The target was 50S ribosomal protein L14 from Pseudomonadota.

Target sequence: MIRMESCLSVIDNTGAKIVKCIKVLGGSRRKFAKVGDIIVASVQEVTPDSSVKKGAVVKVAIVSTKNRIPRFGGVFVRFDTNAAVIVSAQGAMVGTRVLKPISRLVKVDKVASRAMEVI

Starting antibody Fv (H: heavy, L: light, each numbered sequentially): VH: QVQLVQSGAEVKKPGASVKVSCKVSGYTFTDYVIHWVRQAPGKGLEWMGGFNLKTGKAIYAQKFQGRVTMTEDTSTDTAYMELSSLRSEDTAVYYCATLPPNDIFYTKIDPWGQGTLVTVSS VL: QSVVTQPPSVSAAPGQKVTISCSGSSSSPKLPQVSWYQQLPGTAPKLLIYDSDERPSGIPDRFSGSKSGTSATLGITGLQTGDEADYYCGTYDFSGDRAVFGGGTKLTVL

Structure prediction before any mutation:
Amino acid sequence: MIRMESCLSVIDNTGAKIVKCIKVLGGSRRKFAKVGDIIVASVQEVTPDSSVKKGAVVKVAIVSTKNRIPRFGGVFVRFDTNAAVIVSAQGAMVGTRVLKPISRLVKVDKVASRAMEVI
Amino acid sequence: QVQLVQSGAEVKKPGASVKVSCKVSGYTFTDYVIHWVRQAPGKGLEWMGGFNLKTGKAIYAQKFQGRVTMTEDTSTDTAYMELSSLRSEDTAVYYCATLPPNDIFYTKIDPWGQGTLVTVSS
Amino acid sequence: QSVVTQPPSVSAAPGQKVTISCSGSSSSPKLPQVSWYQQLPGTAPKLLIYDSDERPSGIPDRFSGSKSGTSATLGITGLQTGDEADYYCGTYDFSGDRAVFGGGTKLTVL
């Protein structure tokens, strides 16, 4: 589960590396976010050549979490990290490439087509 | 290379409605958010709302909620802003402007239309 | 009320330097990235600076931007009489999910 102060790895190619959640969207009572949700975050780390600035405020979609996801036959699938991609005001992914596997629960525009692997 | 051309100036009576058009020329019309911003004579810029051309959804500034409607016509690549129940204080220049699809910070508002003067007088 | 605040006016002589501030309100946890617009009399606003410090093509390098903490600054060096205009900062209010403009700053070149 993602809450205020949770850190997520940015797995797109926008140049952001790490973001920290500063607001969970979707209502005044909402305290946590899950895979497929959009949150407001601040950029904590960037790549050396990034056009995205450290400290900048962005919207991101959560594309994986450390939480276990149940599957058929009592099997669980889980991701190694909390991961996100930066989204535009249109609600679509800004980056052109997703560098790590994502959950099939993610419904953000263009994310699945730009992912190498969906699980 | 995106250009926004707005409809001409209008004079309206109090209580009427006005519908301003904003024709977008350029590449993919549906990739943009169209912002509508007005400016009363001698005053600053006032955001009225934004329209997501991909989803067809609008977010209106609270001040205008219930009086403003933002729509589009994809067959003509034209966005519309309609303001109803006009008052004299609605006299302003109305701008459309675009937010590009790859803007991460939601602040790169460029280009702007030329503006449409709406005068509300008896 | 605006989420960001600008001084109502600034002035300086031709050839000199001026700065215009854009200050965030306490109702926002952080000032997001800003943009700056020049509005010459009778014209639409023109983008001068985006992403707080980037210039679009065609904007001279005597226009600069910066951001620190809850404040952003537009700097103009080598002032010309043609720089006399209104200047607006723009940002995004994530709490209200809306675009926000400062109140504007009138630059007079004396």

All structures and binding effects here were computed rather than observed.

With L:R98A in place, predicted binding was far weaker than for the starting design, which remained the incumbent. The arginine had made no lasting target contact, yet the mutant could not be placed reliably, so the contacts offered no explanation.

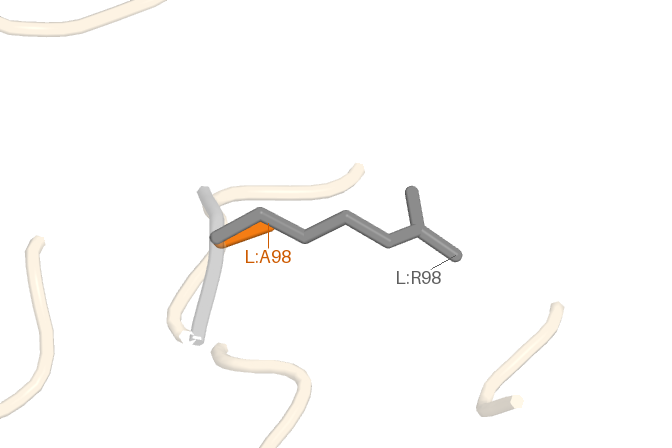
L:R98A on the earlier pose, old side chain gray and new orange, with no target residues (otherwise blue) near enough to draw. Each close-up shows one of several predicted models, with close polar atoms joined by dashes; a bond that most other predictions lack is treated as absent in the text.

L:S95N on the target was a probable impairment in the model, and was dropped. This CDR-L3 serine had only grazed target K23, and asparagine left the binding mode uncertain. The larger amide may have fitted poorly there.

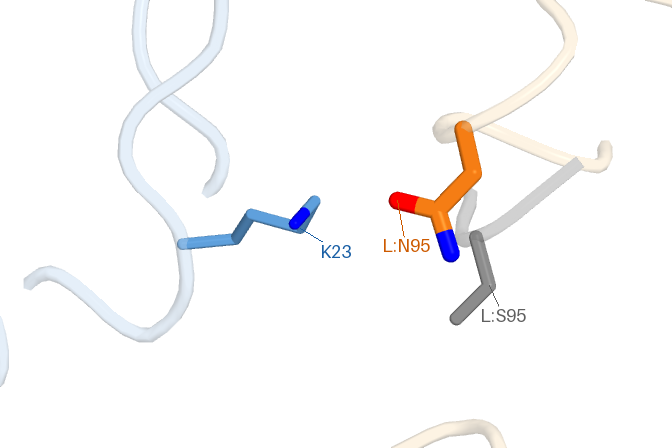
L:S95N beside target K23.

Consider H:N52V with L:R98A, which together improved predicted binding and became the incumbent. In CDR-H2, asparagine had brushed target A89 and Q90, whereas valine rested against Q90, plausibly using its methylene groups. L:A98 made no persistent contact. The pose shifted: H:I104 and H:F105 reached target S88, and H:I104 formed a backbone hydrogen bond with A89, while contacts with I86, A56 and K59 were lost. The earlier L:R98A result pointed toward valine as the helpful change, but it was never tested alone.

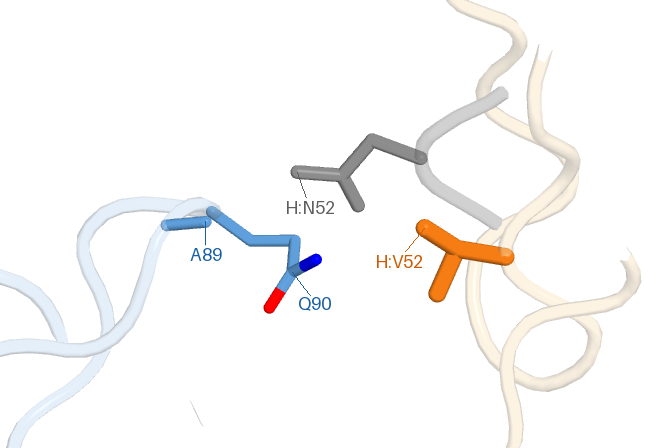
H:N52V with target A89 and Q90.

Here H:F105S raised predicted binding and was kept. The CDR-H3 phenylalanine had lain against target V58, K59, S88 and A89, while serine held no contact. In the shifted pose, H:I104 gave up S88 and its A89 hydrogen bond for target V52 and I86, H:Y106 bonded to the V87 backbone, and L:S95 lost a hydrogen bond to K23. Removing the ring perhaps let its neighbors settle better.

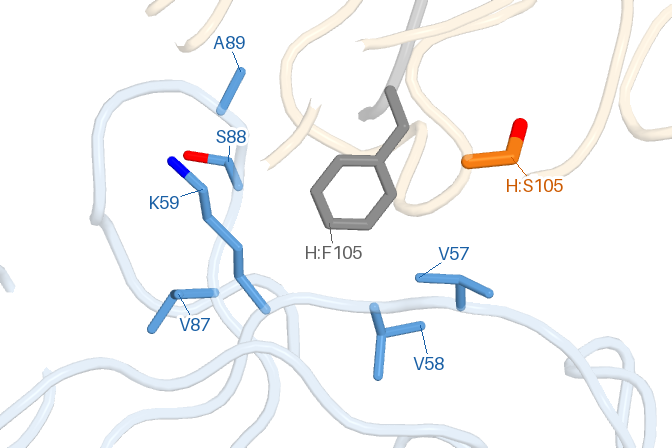
H:F105S with target V57, V58, K59, V87, S88 and A89.

Binding was examined for H:I104P, H:Y106Q and L:P29G together, and the predicted result was a gain that made this candidate the incumbent. Isoleucine had covered target V52, V58, I86 and V94, and proline retained only V94. Glutamine still touched A89 but replaced tyrosine's backbone hydrogen bonds with one to Q90. Position L:29 stayed off the target, although L:S28 now reached I22 and L:K30 reached S42. A stiffer CDR-H3 or a more flexible CDR-L1 might have helped, but this candidate could not apportion credit.

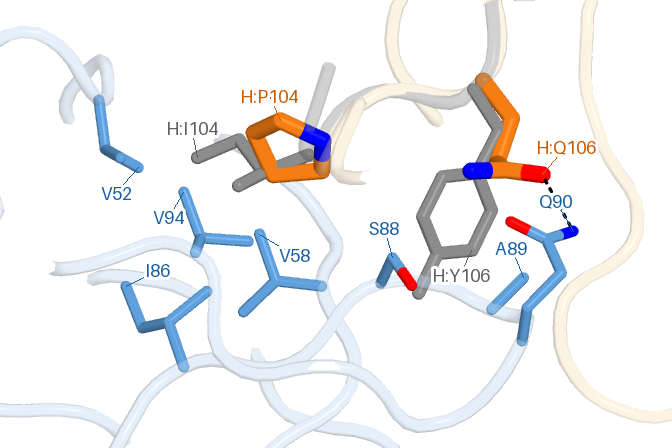
H:I104P and H:Y106Q with target V52, V58, I86, S88, A89, Q90 and V94.

With L:F94H in place, modelled binding was far weaker than for the incumbent, which stayed. The CDR-L3 phenylalanine had covered target V40, V57, V58 and K59, and histidine gave no trustworthy complex. A smaller, more polar ring probably suited this valine-rich patch poorly.

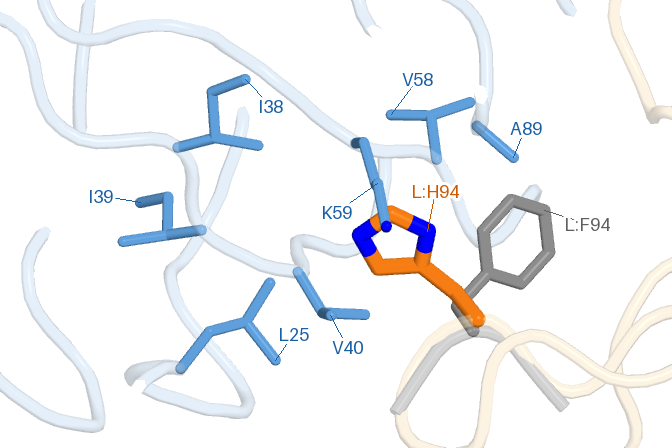
L:F94H on the earlier pose, with target L25, I38, I39, V40, V58, K59 and A89.

H:P104L on the target was predicted to be a severe impairment and was discarded. Proline had sat against target V94, and leucine left the pose unresolved. Both are hydrophobic, which suggested that compactness or backbone shape mattered more than added nonpolar surface.

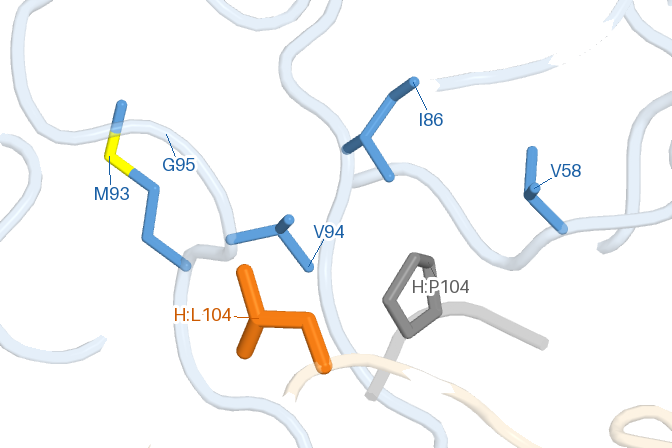
H:P104L on the earlier pose, with target V58, I86, M93, V94 and G95.

Consider L:Q33I, which greatly worsened predicted binding and was not kept. The CDR-L1 glutamine had leaned on target A56, while the isoleucine mutant found no dependable placement. Branching near the backbone may have crowded the site or disturbed the loop.

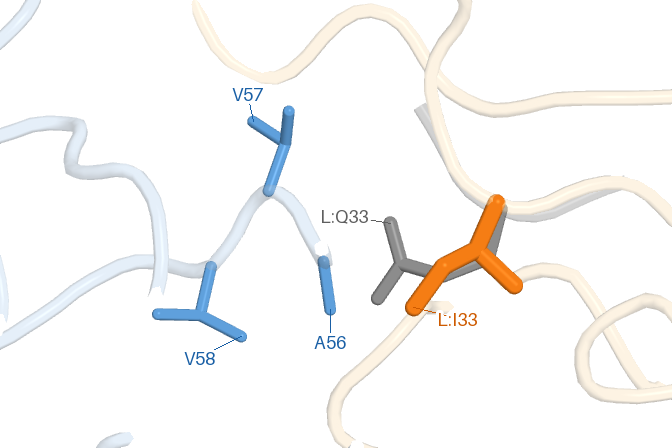
L:Q33I on the earlier pose, with target A56, V57 and V58.

Here L:S28I with L:F94Y lowered predicted binding, leaving the incumbent unchanged. Isoleucine extended serine's contact with target I22 to K23 and V57. Tyrosine kept phenylalanine's partners and added a hydrogen bond to the V57 backbone, and L:K30 also reached V57. These added contacts did not explain the loss. Burying a hydroxyl can be costly, but neither mutation was isolated.

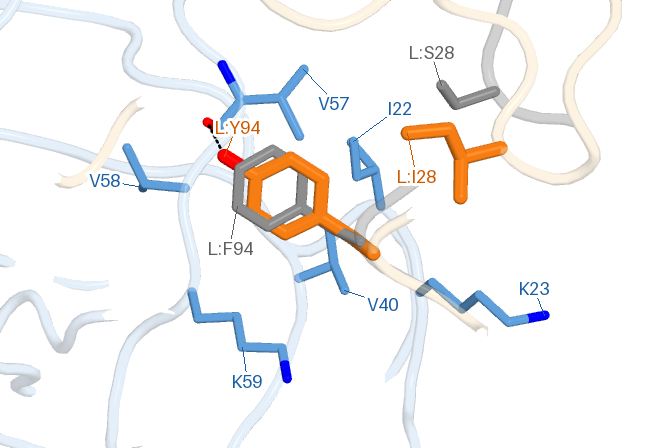
L:F94Y and L:S28I with target I22, K23, V40, V57, V58 and K59.

Binding was examined for L:S28F, and the computed result was a gain, so it became the incumbent. Serine's contact with target I22 disappeared, and phenylalanine formed no stable replacement. Instead, L:K30 gained contacts with G55 and V57, suggesting an indirect benefit through the positioning of CDR-L1.

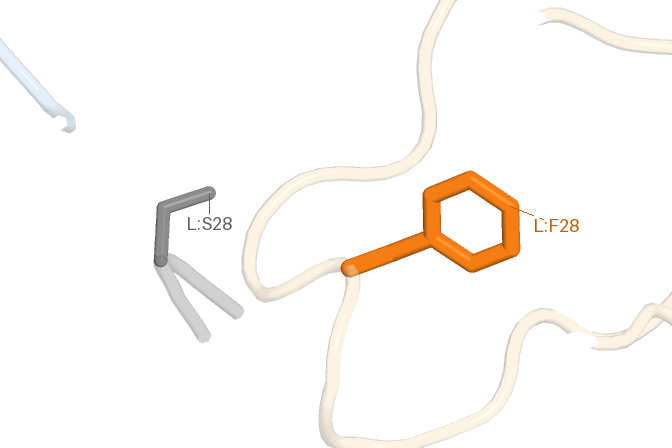
L:S28F with the old binder laid onto the new pose, and no target residue near enough to draw.

With L:S95A in place, predicted binding was about the same as for the incumbent, so serine stayed. It had skimmed target K23, L25 and V40, whereas alanine settled against K23. The hydroxyl seemed dispensable when the residue remained small.

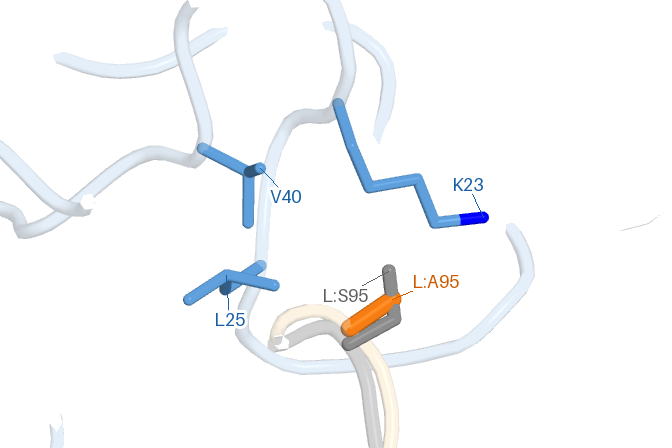
L:S95A with target K23, L25 and V40.

H:D103N with L:L31V on the target was a probable large impairment in the model, and was dropped. The aspartate had only just reached target S88, and the leucine V57, yet the pair left no credible pose. Such marginal contacts explained little, and either mutation might have altered its loop.

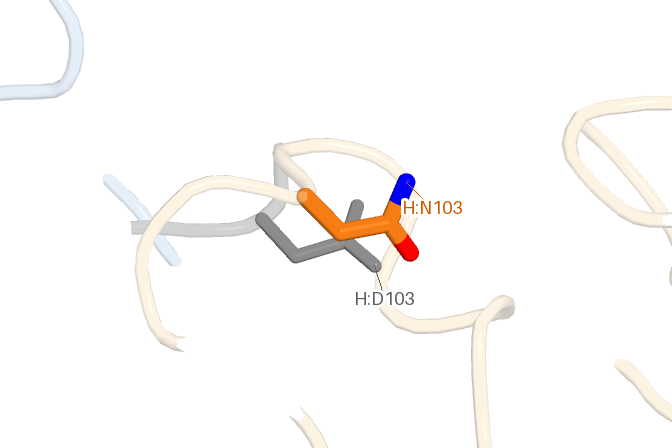
H:D103N on the earlier pose, with no target residue near enough to draw.

Consider the reversion H:Q106Y, which worsened predicted binding and was set aside. Tyrosine contacted target S88 and A89 and restored hydrogen bonds to the backbone of V87, S88 and A89, but lost glutamine's bond to Q90. In this background, the slimmer amide and its pairing with Q90 appeared preferable.

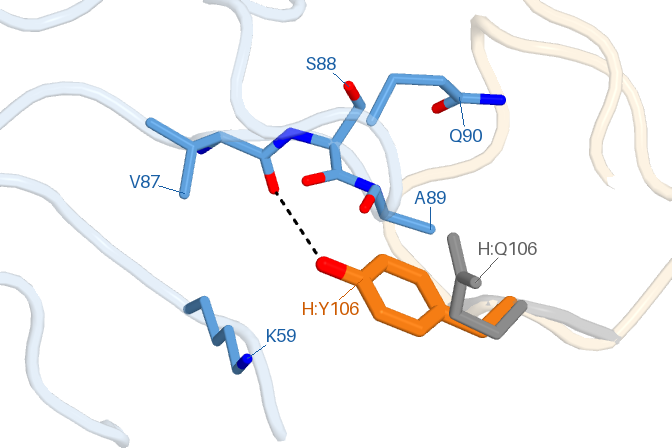
H:Q106Y with target K59, V87, S88, A89 and Q90.

Here H:V33I with H:Q106L lowered predicted binding sharply, and the incumbent held. The CDR-H1 valine had touched target Q90, and the glutamine had hydrogen-bonded to it beside A89. No convincing complex emerged. Leucine cannot make that bond and isoleucine adds bulk, so either could have been responsible.

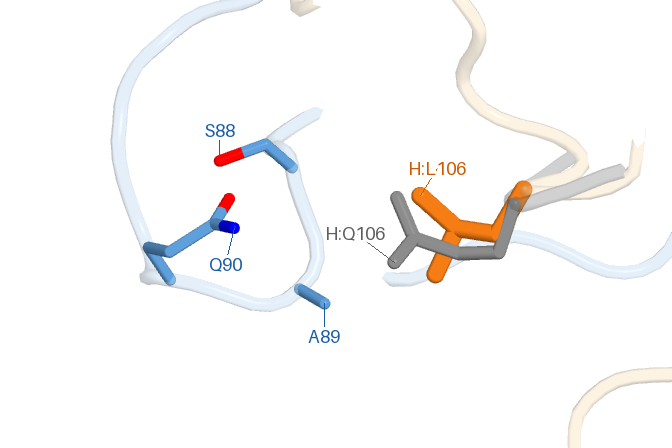
H:Q106L with target S88, A89 and Q90.

Binding was examined for L:P32K, L:D53V and L:S95Y together, and the predicted result was a large loss, so they were rejected. Proline had rested on target V57, the CDR-L2 aspartate had formed a salt bridge with target K53, and serine had lightly touched K23, L25 and V40. The mutant had no well-defined pose. Added positive charge, the lost salt bridge and extra bulk were all plausible, inseparable causes.

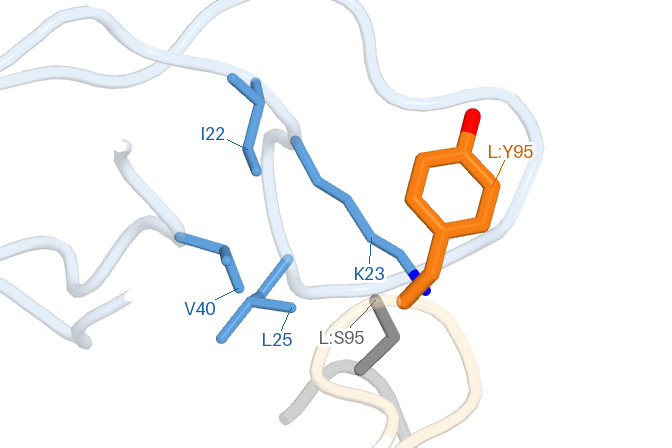
L:S95Y with target I22, K23, L25 and V40.

The best design carried H:N52V, H:I104P, H:F105S, H:Y106Q, L:S28F, L:P29G and L:R98A. It had a confidently modelled interface and was predicted to bind far better than the start.

Final sequence: VH: QVQLVQSGAEVKKPGASVKVSCKVSGYTFTDYVIHWVRQAPGKGLEWMGGFVLKTGKAIYAQKFQGRVTMTEDTSTDTAYMELSSLRSEDTAVYYCATLPPNDPSQTKIDPWGQGTLVTVSS VL: QSVVTQPPSVSAAPGQKVTISCSGSSSFGKLPQVSWYQQLPGTAPKLLIYDSDERPSGIPDRFSGSKSGTSATLGITGLQTGDEADYYCGTYDFSGDAAVFGGGTKLTVL

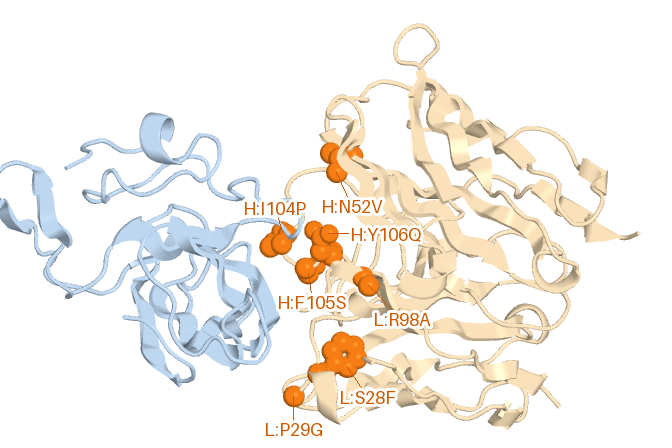
The final complex, target pale blue and binder pale orange, with side chains that differ from the start as orange spheres.

For this target, the predictions favored a nonpolar aromatic at L:94 over target V40, V57, V58 and K59, with L:K30, L:P32 and L:Q33 along the G55–V57 strand. Acidic partners met the target's lysines: L:D53 and L:E54 for K53, and L:D97 for K59. Around target A89 and Q90, the preferred arrangement was valines at H:33 and H:52 with a hydrogen-bonding glutamine at H:106, while compact H:P104 met target V52 and V94. Small residues suited H:105 and L:95, and phenylalanine at L:28 seemed to help indirectly.

The predictions argued against histidine at L:94, leucine at H:104, isoleucine at L:33, tyrosine at H:106 and enlarging L:95. They also cautioned against choosing mutations for added contacts alone, or assuming that a residue away from the target, such as L:R98, could be changed freely.